The target is a NusG-like N-terminal domain-containing protein from Eubacteriales, and the binder is a helical miniprotein of 67 residues.

Target sequence: MENWYALRTVPGKEEAAAELLRQTVDPALWDVCSVLKKQKLFRADGKLILDTELMFPGFIFVKTDQMGELAEVLERSREYPQPVGGKECPVRIEEEDLHFLQQVCGKRLDVPMGLSEVEADDEGNLIRVGGILKPYSGQIVRKRLRKRYVLAEVGLFGRQETILFGIRLPGDQIWQNDTKIQQQTFSRQ

Starting binder: MVSAYASLIRQAMRQAEEAGVDTPEARDYLRRDYEEFKELASDPDLSEEDRELAAETAREIQDFLNS

The predicted pose of the binder on its target:
């Protein structure tokens, strides 16, 4: 049974707060400190660009068996993320929720939720659903195939949450949102 | 984002109740969350659904603090 906790920070400061924790808090007090992310595609200049977004803005997730001691240290500075529920009763991520998060973001919650391969017929019906979306294919409530995503209902944190899953279709040519990685386009322009 | 925050706060309150945690410090943390949800409930950049959820969550926190 793994102990993961949600920490809260100012939206927009998640990576900075997580890095501050990793660099300055005694590593004996924590095993993993992760900001959960998801991939999706968007169109720019006639290309499908791979983008990485936060799954939960304002939140950082930490794995530790020493949350009490960790919370004492985090309280010393407002620059640190603080446990949801406060130092006295930090909210622990429940097993069912952790299972979903690990299915889509890896065991350490540090792999962005990837694009799923999807095939559809001319009418927009899904013929094949692959990748991390596959277990949730019966829970899809909306398809935005031209925008390259679907919405599926997932039980999470005690509610039914609508989760956006980024997808790719057969034949999609995908560019990364980093000019050094898009070498052929950069070099000819 | 409002939905996940609301859900995590509800779980935090349930876990605190099950653990019997009721201290002035714990209450102070919840009051900060209460104030944040009140601001979210008035945020014109959010959807009506998110504003309504924030208002509901603020009321739930207030009820918990008064119990």
């Amino acid at each position: 049974m793994e102990n993961w906790y949600a920490l809260r920070t100012v939206p927009g400061k998640e990576e900075a707060a997580a890095e501050l924790l990793r660099q300055t808090v005694d590593p004996a007090l924590w095993d993993v400190c992760s900001v959960l992310k998801k991939q999706k595609l968007f169109r720019a200049d006639g290309k499908l660009i791979l983008d990485t977004e936060l799954m939960f803005p304002g939140f950082i997730f930490v794995k530790t068996d020493q949350m009490g001691e960790l919370a004492e240290v985090l309280e010393r500075s407002r620059e640190y993320p603080q446990p949801v529920g406060g130092k006295e009763c930090p909210v622990r991520i429940e097993e069912e929720d952790l299972h979903f998060l690990q299915q889509v973001c890896g065991k350490r919650l540090d792999v962005p939720m990837g694009l799923s391969e999807v095939e559809a017929d001319d009418e927009g019906n899904l013929i094949r659903v692959g990748g991390i979306l596959k277990p949730y294919s019966g829970q899809i409530v909306r398809k935005r195939l031209r925008k390259r995503y679907v919405l599926a209902e997932v039980g999470l944190f005690g509610r039914q949450e609508t989760i956006l899953f980024g997808i790719r279709l057969p034949g999609d040519q995908i560019w990364q949102n980093d000019t050094k990685i898009q070498q052929q386009t950069f070099s000819r322009q | 984002m409002v939905s996940a925050y609301a859900s995590l706060i509800r779980q935090a309150m349930r876990q605190a109740e099950e653990a019997g945690v009721d201290t002035p410090e714990a209450r102070d943390y919840l009051r900060r969350d209460y104030e944040e949800f009140k601001e979210l409930a008035s945020d014109p950049d959010l959807s009506e659904e998110d504003r309504e959820l924030a208002a509901e969550t603020a009321r739930e926190i207030q009820d918990f603090l008064n119990s």

The target's site combines hydrophobic residues (Ala6, Phe59, Val84, Phe157), a loop from Gly85 to Glu94, and charged residues including Arg8, Asp97 and Arg159. All structures and binding outcomes here are computed, not measured. Each mutant is compared with the reference, the best design so far.

## Mutant 1

Problem: What binding outcome is expected for p.Glu25Lys?

Solution: Likely comparable to the reference, which stays. In helix 2, Glu25 touches the target's like-charged Glu88. Lysine keeps that contact but approaches the target's Lys87, perhaps trading one repulsion for another.

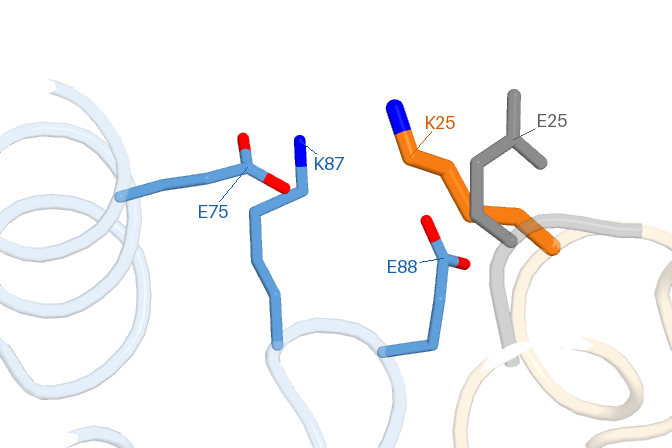
p.Glu25Lys near the target's Lys87 and Glu88, with the old side chain gray, the new orange and target residues blue. Throughout, dashed lines are the polar contacts of just the one model drawn; some don't hold up in repeat predictions, and the text doesn't count them.

## Mutant 2

Problem: Would p.Tyr5Thr/p.Gln15Met hold the target more firmly?

Solution: No, far less firmly in the prediction, with no reliable pose. In helix 1, Tyr5 rests on the target's Arg8 and Phe59, while Gln15 hydrogen-bonds to the target's Arg92 backbone. Threonine lacks the ring and methionine the amide, so either could be responsible.

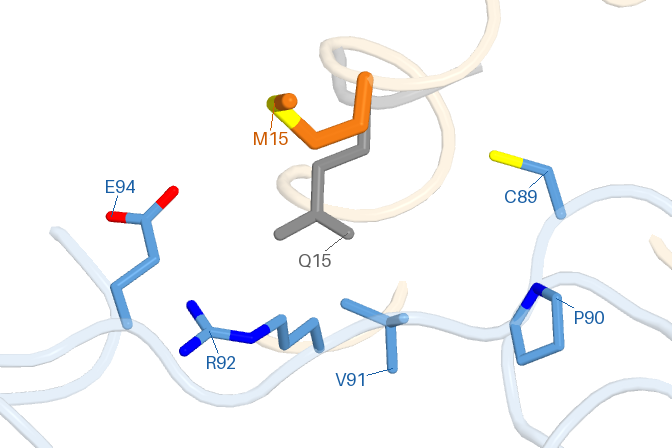
p.Gln15Met, laid onto the reference pose, near the target's Val91 and Arg92.

## Mutant 3

Problem: Does p.Ser7Thr/p.Glu25Asp bind more tightly than the reference?

Solution: No, predicted binding is far weaker. Thr7 in helix 1 still touches the target's Phe157 and hydrogen-bonds to its Arg159. Asp25 stays beside the target's Glu88, although the binder's Ala26 loses that contact. These small shifts do not explain the drop.

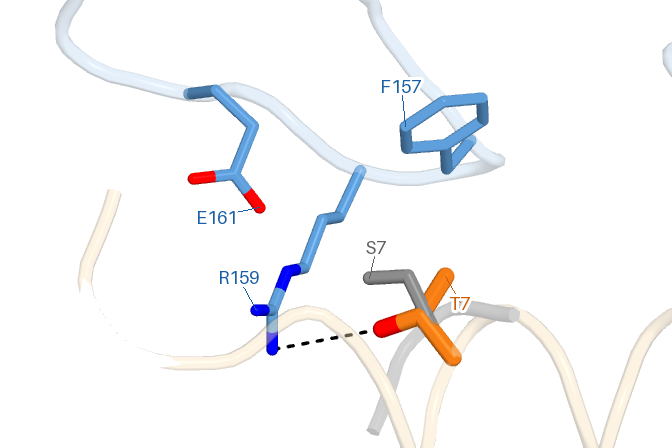
p.Ser7Thr near the target's Phe157, Arg159 and Glu161.

## Mutant 4

Problem: Is p.Leu8Ala/p.Glu36Lys a better, worse or equivalent binder?

Solution: A much worse one, by prediction, without a dependable pose. Leu8 in helix 1 nestles against the target's Ala6, Phe59 and Phe157, and Glu36 in helix 2 forms a salt bridge with its Arg8. Alanine presumably leaves a cavity, while lysine would turn attraction into repulsion.

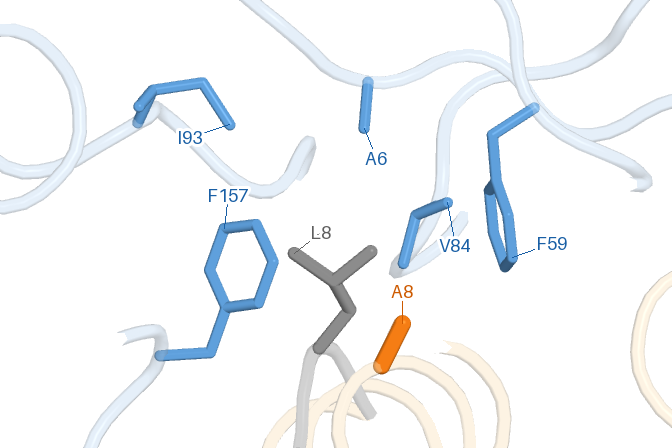
p.Leu8Ala near the target's Ala6, Phe59 and Phe157.

## Mutant 5

Problem: How is p.Met1Ser/p.Tyr5Trp expected to compare?

Solution: Likely improved, and it becomes the reference. At the N-terminus, Met1's packing on the target's Pro57 gives way to a backbone-to-backbone hydrogen bond. Trp5 retains tyrosine's contacts with the target's Arg8 and Phe59, possibly covering them better with its broader ring. Either replacement may supply the gain.

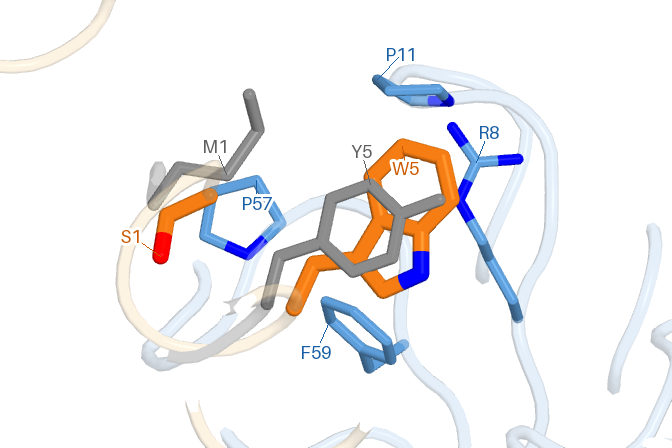
p.Met1Ser/p.Tyr5Trp near the target's Arg8, Pro57 and Phe59.

## Mutant 6

Problem: Would the binder grip more firmly with p.Ala16Glu/p.Val21Trp?

Solution: No, the predicted grip is far looser and the pose uncertain. Ala16 in helix 1 and Val21 in the following loop both touch the target's Cys89, and Val21 also meets its Glu88. Added bulk, or another acid near Glu88, may be hard to accommodate.

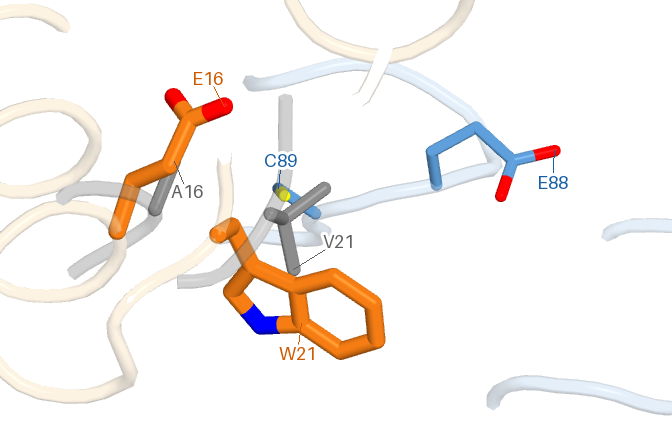
p.Ala16Glu/p.Val21Trp near the target's Glu88 and Cys89.

## Mutant 7

Problem: Is binding tighter with p.Leu8Met/p.Val21His?

Solution: No, it is computed to be much weaker. Met8 keeps leucine's partners and also reaches the target's Phe61 and Val84. However, His21 leaves the target's Glu88, and the binder's Ala12 and Gln15 lose the target's Val91. A longer reach at one spot may not offset loosening along the target's loop.

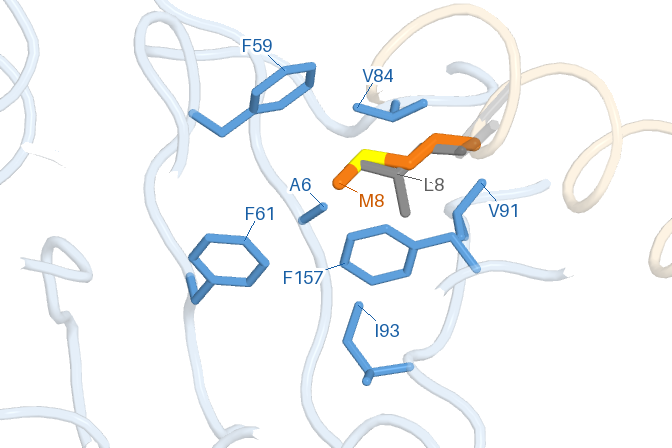
p.Leu8Met near the target's Phe59, Phe61, Val84 and Phe157.

## Mutant 8

Problem: Is p.Ala26Phe better, worse or equivalent?

Solution: A better binder in the model, and the new reference. From helix 2, alanine touches only the target's Glu88, whereas phenylalanine also covers its Gly85 and Cys89. The binder's Val21 gives up Cys89, and its Leu8 gains the target's Val84. The ring probably fills unused space against the loop.

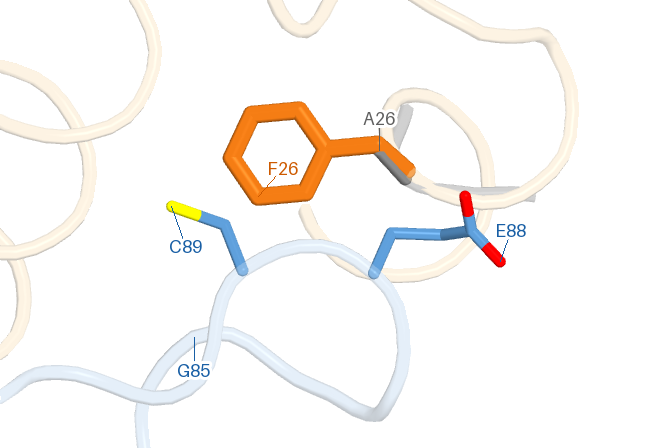
p.Ala26Phe near the target's Gly85, Glu88 and Cys89.

## Mutant 9

Problem: What should we expect of binding with p.Leu53Phe?

Solution: Likely comparable, so we keep the reference. Both side chains lean from helix 3 onto the target's Arg159, and the ring finds no new partner. The binder's Ala4 and Leu8 lose contact with the target's Phe59 and Val84, respectively.

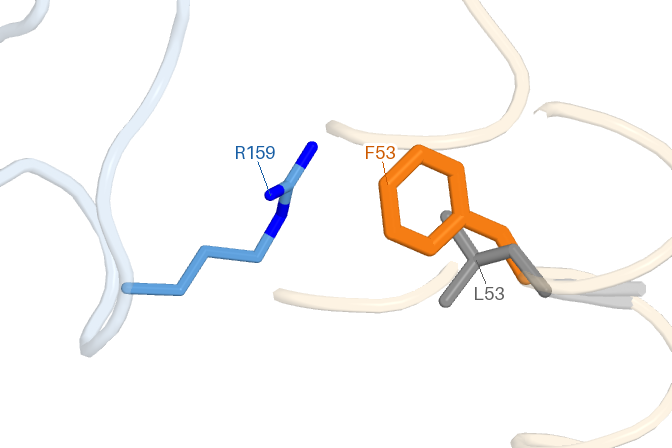
p.Leu53Phe beside the target's Arg159.

## Mutant 10

Problem: Would p.Ile9Arg/p.Val21Ala give a firmer hold?

Solution: No, a far weaker hold is predicted. Ile9 in helix 1 sits against the target's Val84, which arginine only grazes. Ala21 loses the target's Glu88, as does the binder's Phe26. Reduced packing plausibly outweighs a new hydrogen bond from the binder's Gln15 to the target's Glu94.

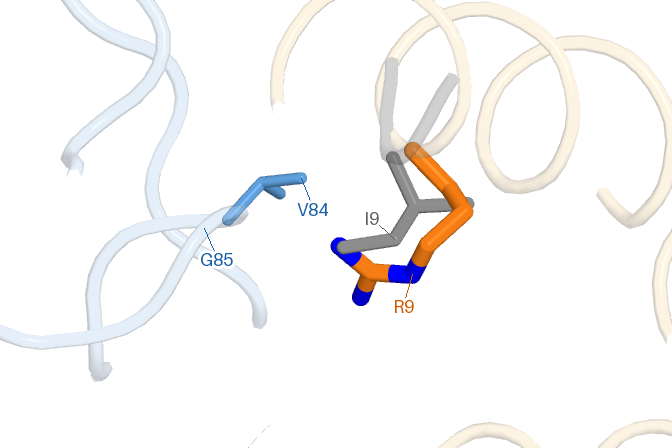
p.Ile9Arg near the target's Val84 and Gly85.

## Mutant 11

Problem: Does p.Ala4Ile/p.Ser7Gly bind the target more tightly?

Solution: Yes, in the prediction, and it becomes the reference. In helix 1, Ala4 touches only the target's Phe59, while isoleucine adds its Phe56, Phe157 and Glu161. Gly7 gives up serine's hydrogen bond to Glu161 and most of its packing. Isoleucine among aromatic rings looks the likelier benefit, though glycine may make room for it.

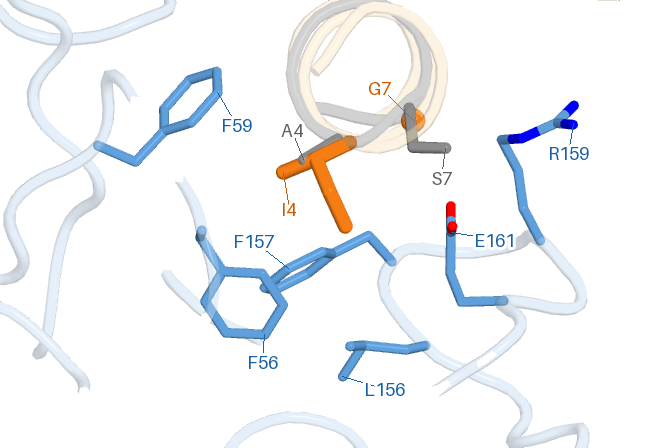
p.Ala4Ile/p.Ser7Gly near the target's Phe56, Phe59, Phe157 and Glu161.

## Mutant 12

Problem: Does p.Leu8Glu/p.Tyr29Phe make a better, worse or equivalent binder?

Solution: A far worse predicted binder, with no trustworthy pose. Glu8 would bury a charge in leucine's hydrophobic pocket. In helix 2, Phe29 lacks the hydroxyl with which tyrosine hydrogen-bonds to the target's Gly85 backbone. Both could contribute.

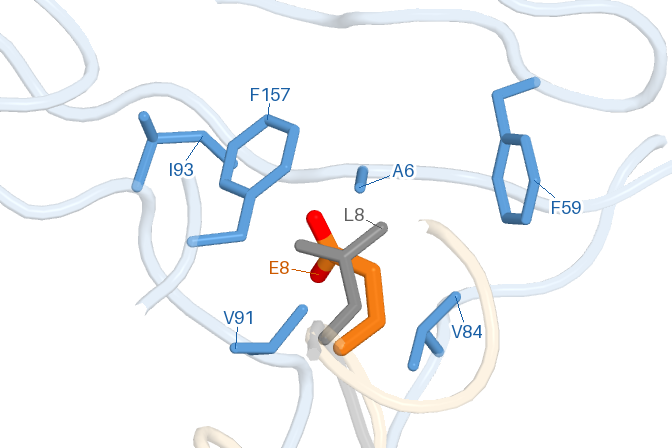
p.Leu8Glu, laid onto the reference pose, near the target's Phe59, Val84 and Phe157.

## Mutant 13

Problem: What is the expected effect of p.Leu8Asn/p.Thr23Lys on binding?

Solution: Likely impaired. Polar Asn8 touches the target's Val91 but loses its Ala6 and Phe59. In the binder's loop, Thr23 scarcely meets the target's Glu88, whereas lysine forms a salt bridge with it. That bridge may only partly repay the poorer pocket fit.

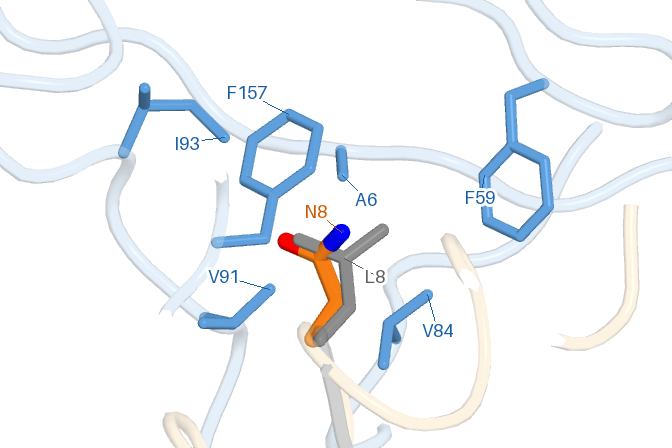
p.Leu8Asn near the target's Ala6, Phe59, Val91 and Phe157.

## Mutant 14

Problem: Would the binder hold on more firmly with p.Gln15Asn/p.Leu53Ser?

Solution: No, less firmly, as modelled. Asn15 loses glutamine's hydrogen bond to the target's Arg92 backbone, and Ser53 hardly reaches its Arg159. The binder's Gln11 also loses its hydrogen bond to the target's Asp97. Both new side chains seem too short.

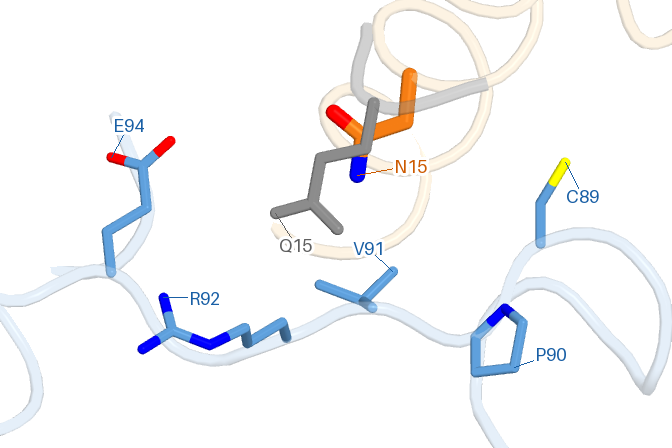
p.Gln15Asn near the target's Val91 and Arg92.

## Mutant 15

Problem: Does the p.Leu8Tyr mutant bind more tightly?

Solution: No, computed binding is far weaker. Tyrosine keeps all of leucine's partners and adds the target's Val91. Yet the binder's Ser3, Ile9 and Gln11 lose the target's Arg159, Val84 and Asp97, respectively, with Gln11 shifting toward the loop. The ring probably fits poorly and displaces helix 1.

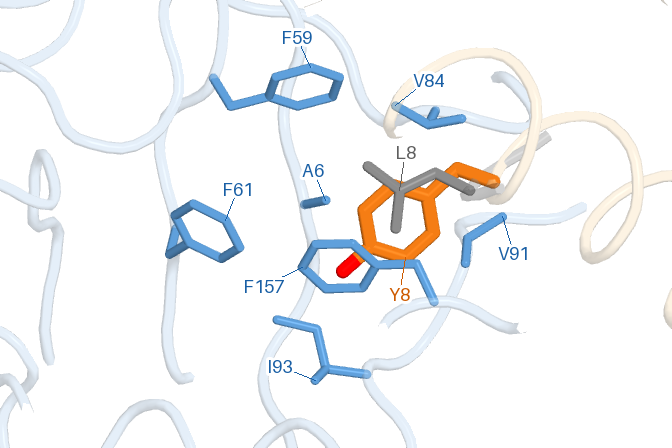
p.Leu8Tyr near the target's Phe59, Val84, Val91 and Phe157.

## Mutant 16

Problem: Is p.Gln15Trp/p.Glu25Trp better, worse or equivalent?

Solution: Much worse in predicted binding. Trp15 lies on the target's Val91 and Arg92 without glutamine's backbone hydrogen bond, and Trp25 only brushes its Glu88. The binder's Ile9 and Gln11 again lose the target's Val84 and Asp97, suggesting that the added bulk unsettles the helix.

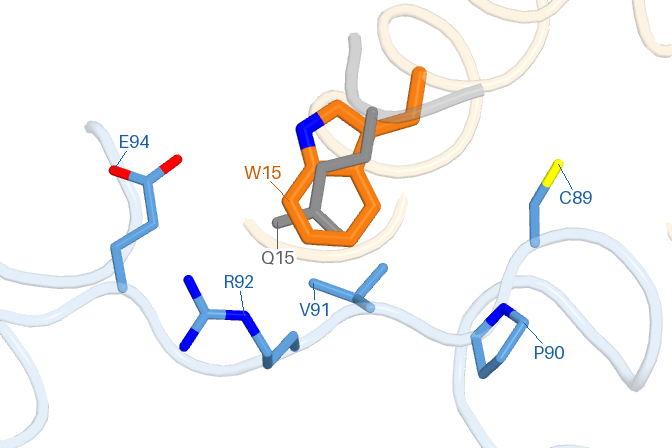
p.Gln15Trp near the target's Val91 and Arg92.

## What the target wants

The best design is mutant 11, carrying p.Met1Ser/p.Ala4Ile/p.Tyr5Trp/p.Ser7Gly/p.Ala26Phe. It is predicted to bind far better than the starting binder, with a confidently modelled interface.

Final binder: SVSIWAGLIRQAMRQAEEAGVDTPEFRDYLRRDYEEFKELASDPDLSEEDRELAAETAREIQDFLNS

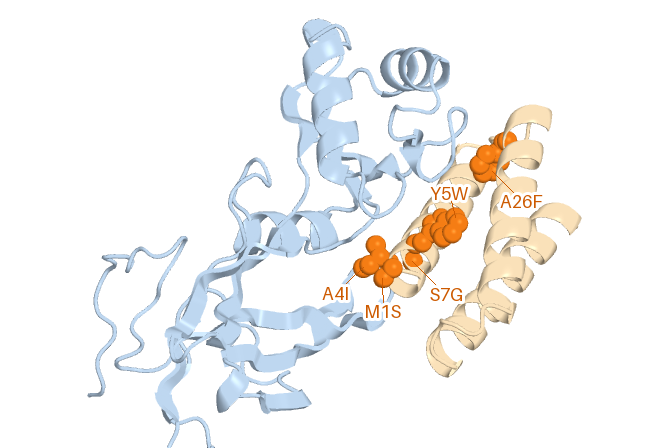
The final complex, with the target pale blue, the binder pale orange and side chains differing from the start as orange spheres.

The predictions favor a hydrophobic face on the binder's helix 1: isoleucine at 4 among the target's phenylalanines, an aromatic ring at 5 over its Arg8 and Phe59, leucine at 8 in the pocket, and isoleucine at 9 on its Val84. Against the target's Glu88 and Cys89, they favor phenylalanine at binder position 26, with Ala16 and Val21 retained.

Around this core, the preferred design keeps polar links from the binder's Gln11, Gln15, Tyr29 and Glu36 to the target's Asp97, Arg92 backbone, Gly85 backbone and Arg8, respectively. Binder position 25 tolerates lysine, and 53 phenylalanine, without predicted gain.

The predictions discourage replacing the binder's Leu8, Gln15 or Val21, although only p.Leu8Tyr shows this in isolation. Above all, they disfavor bulk that gains a local contact while pulling neighboring residues off the target.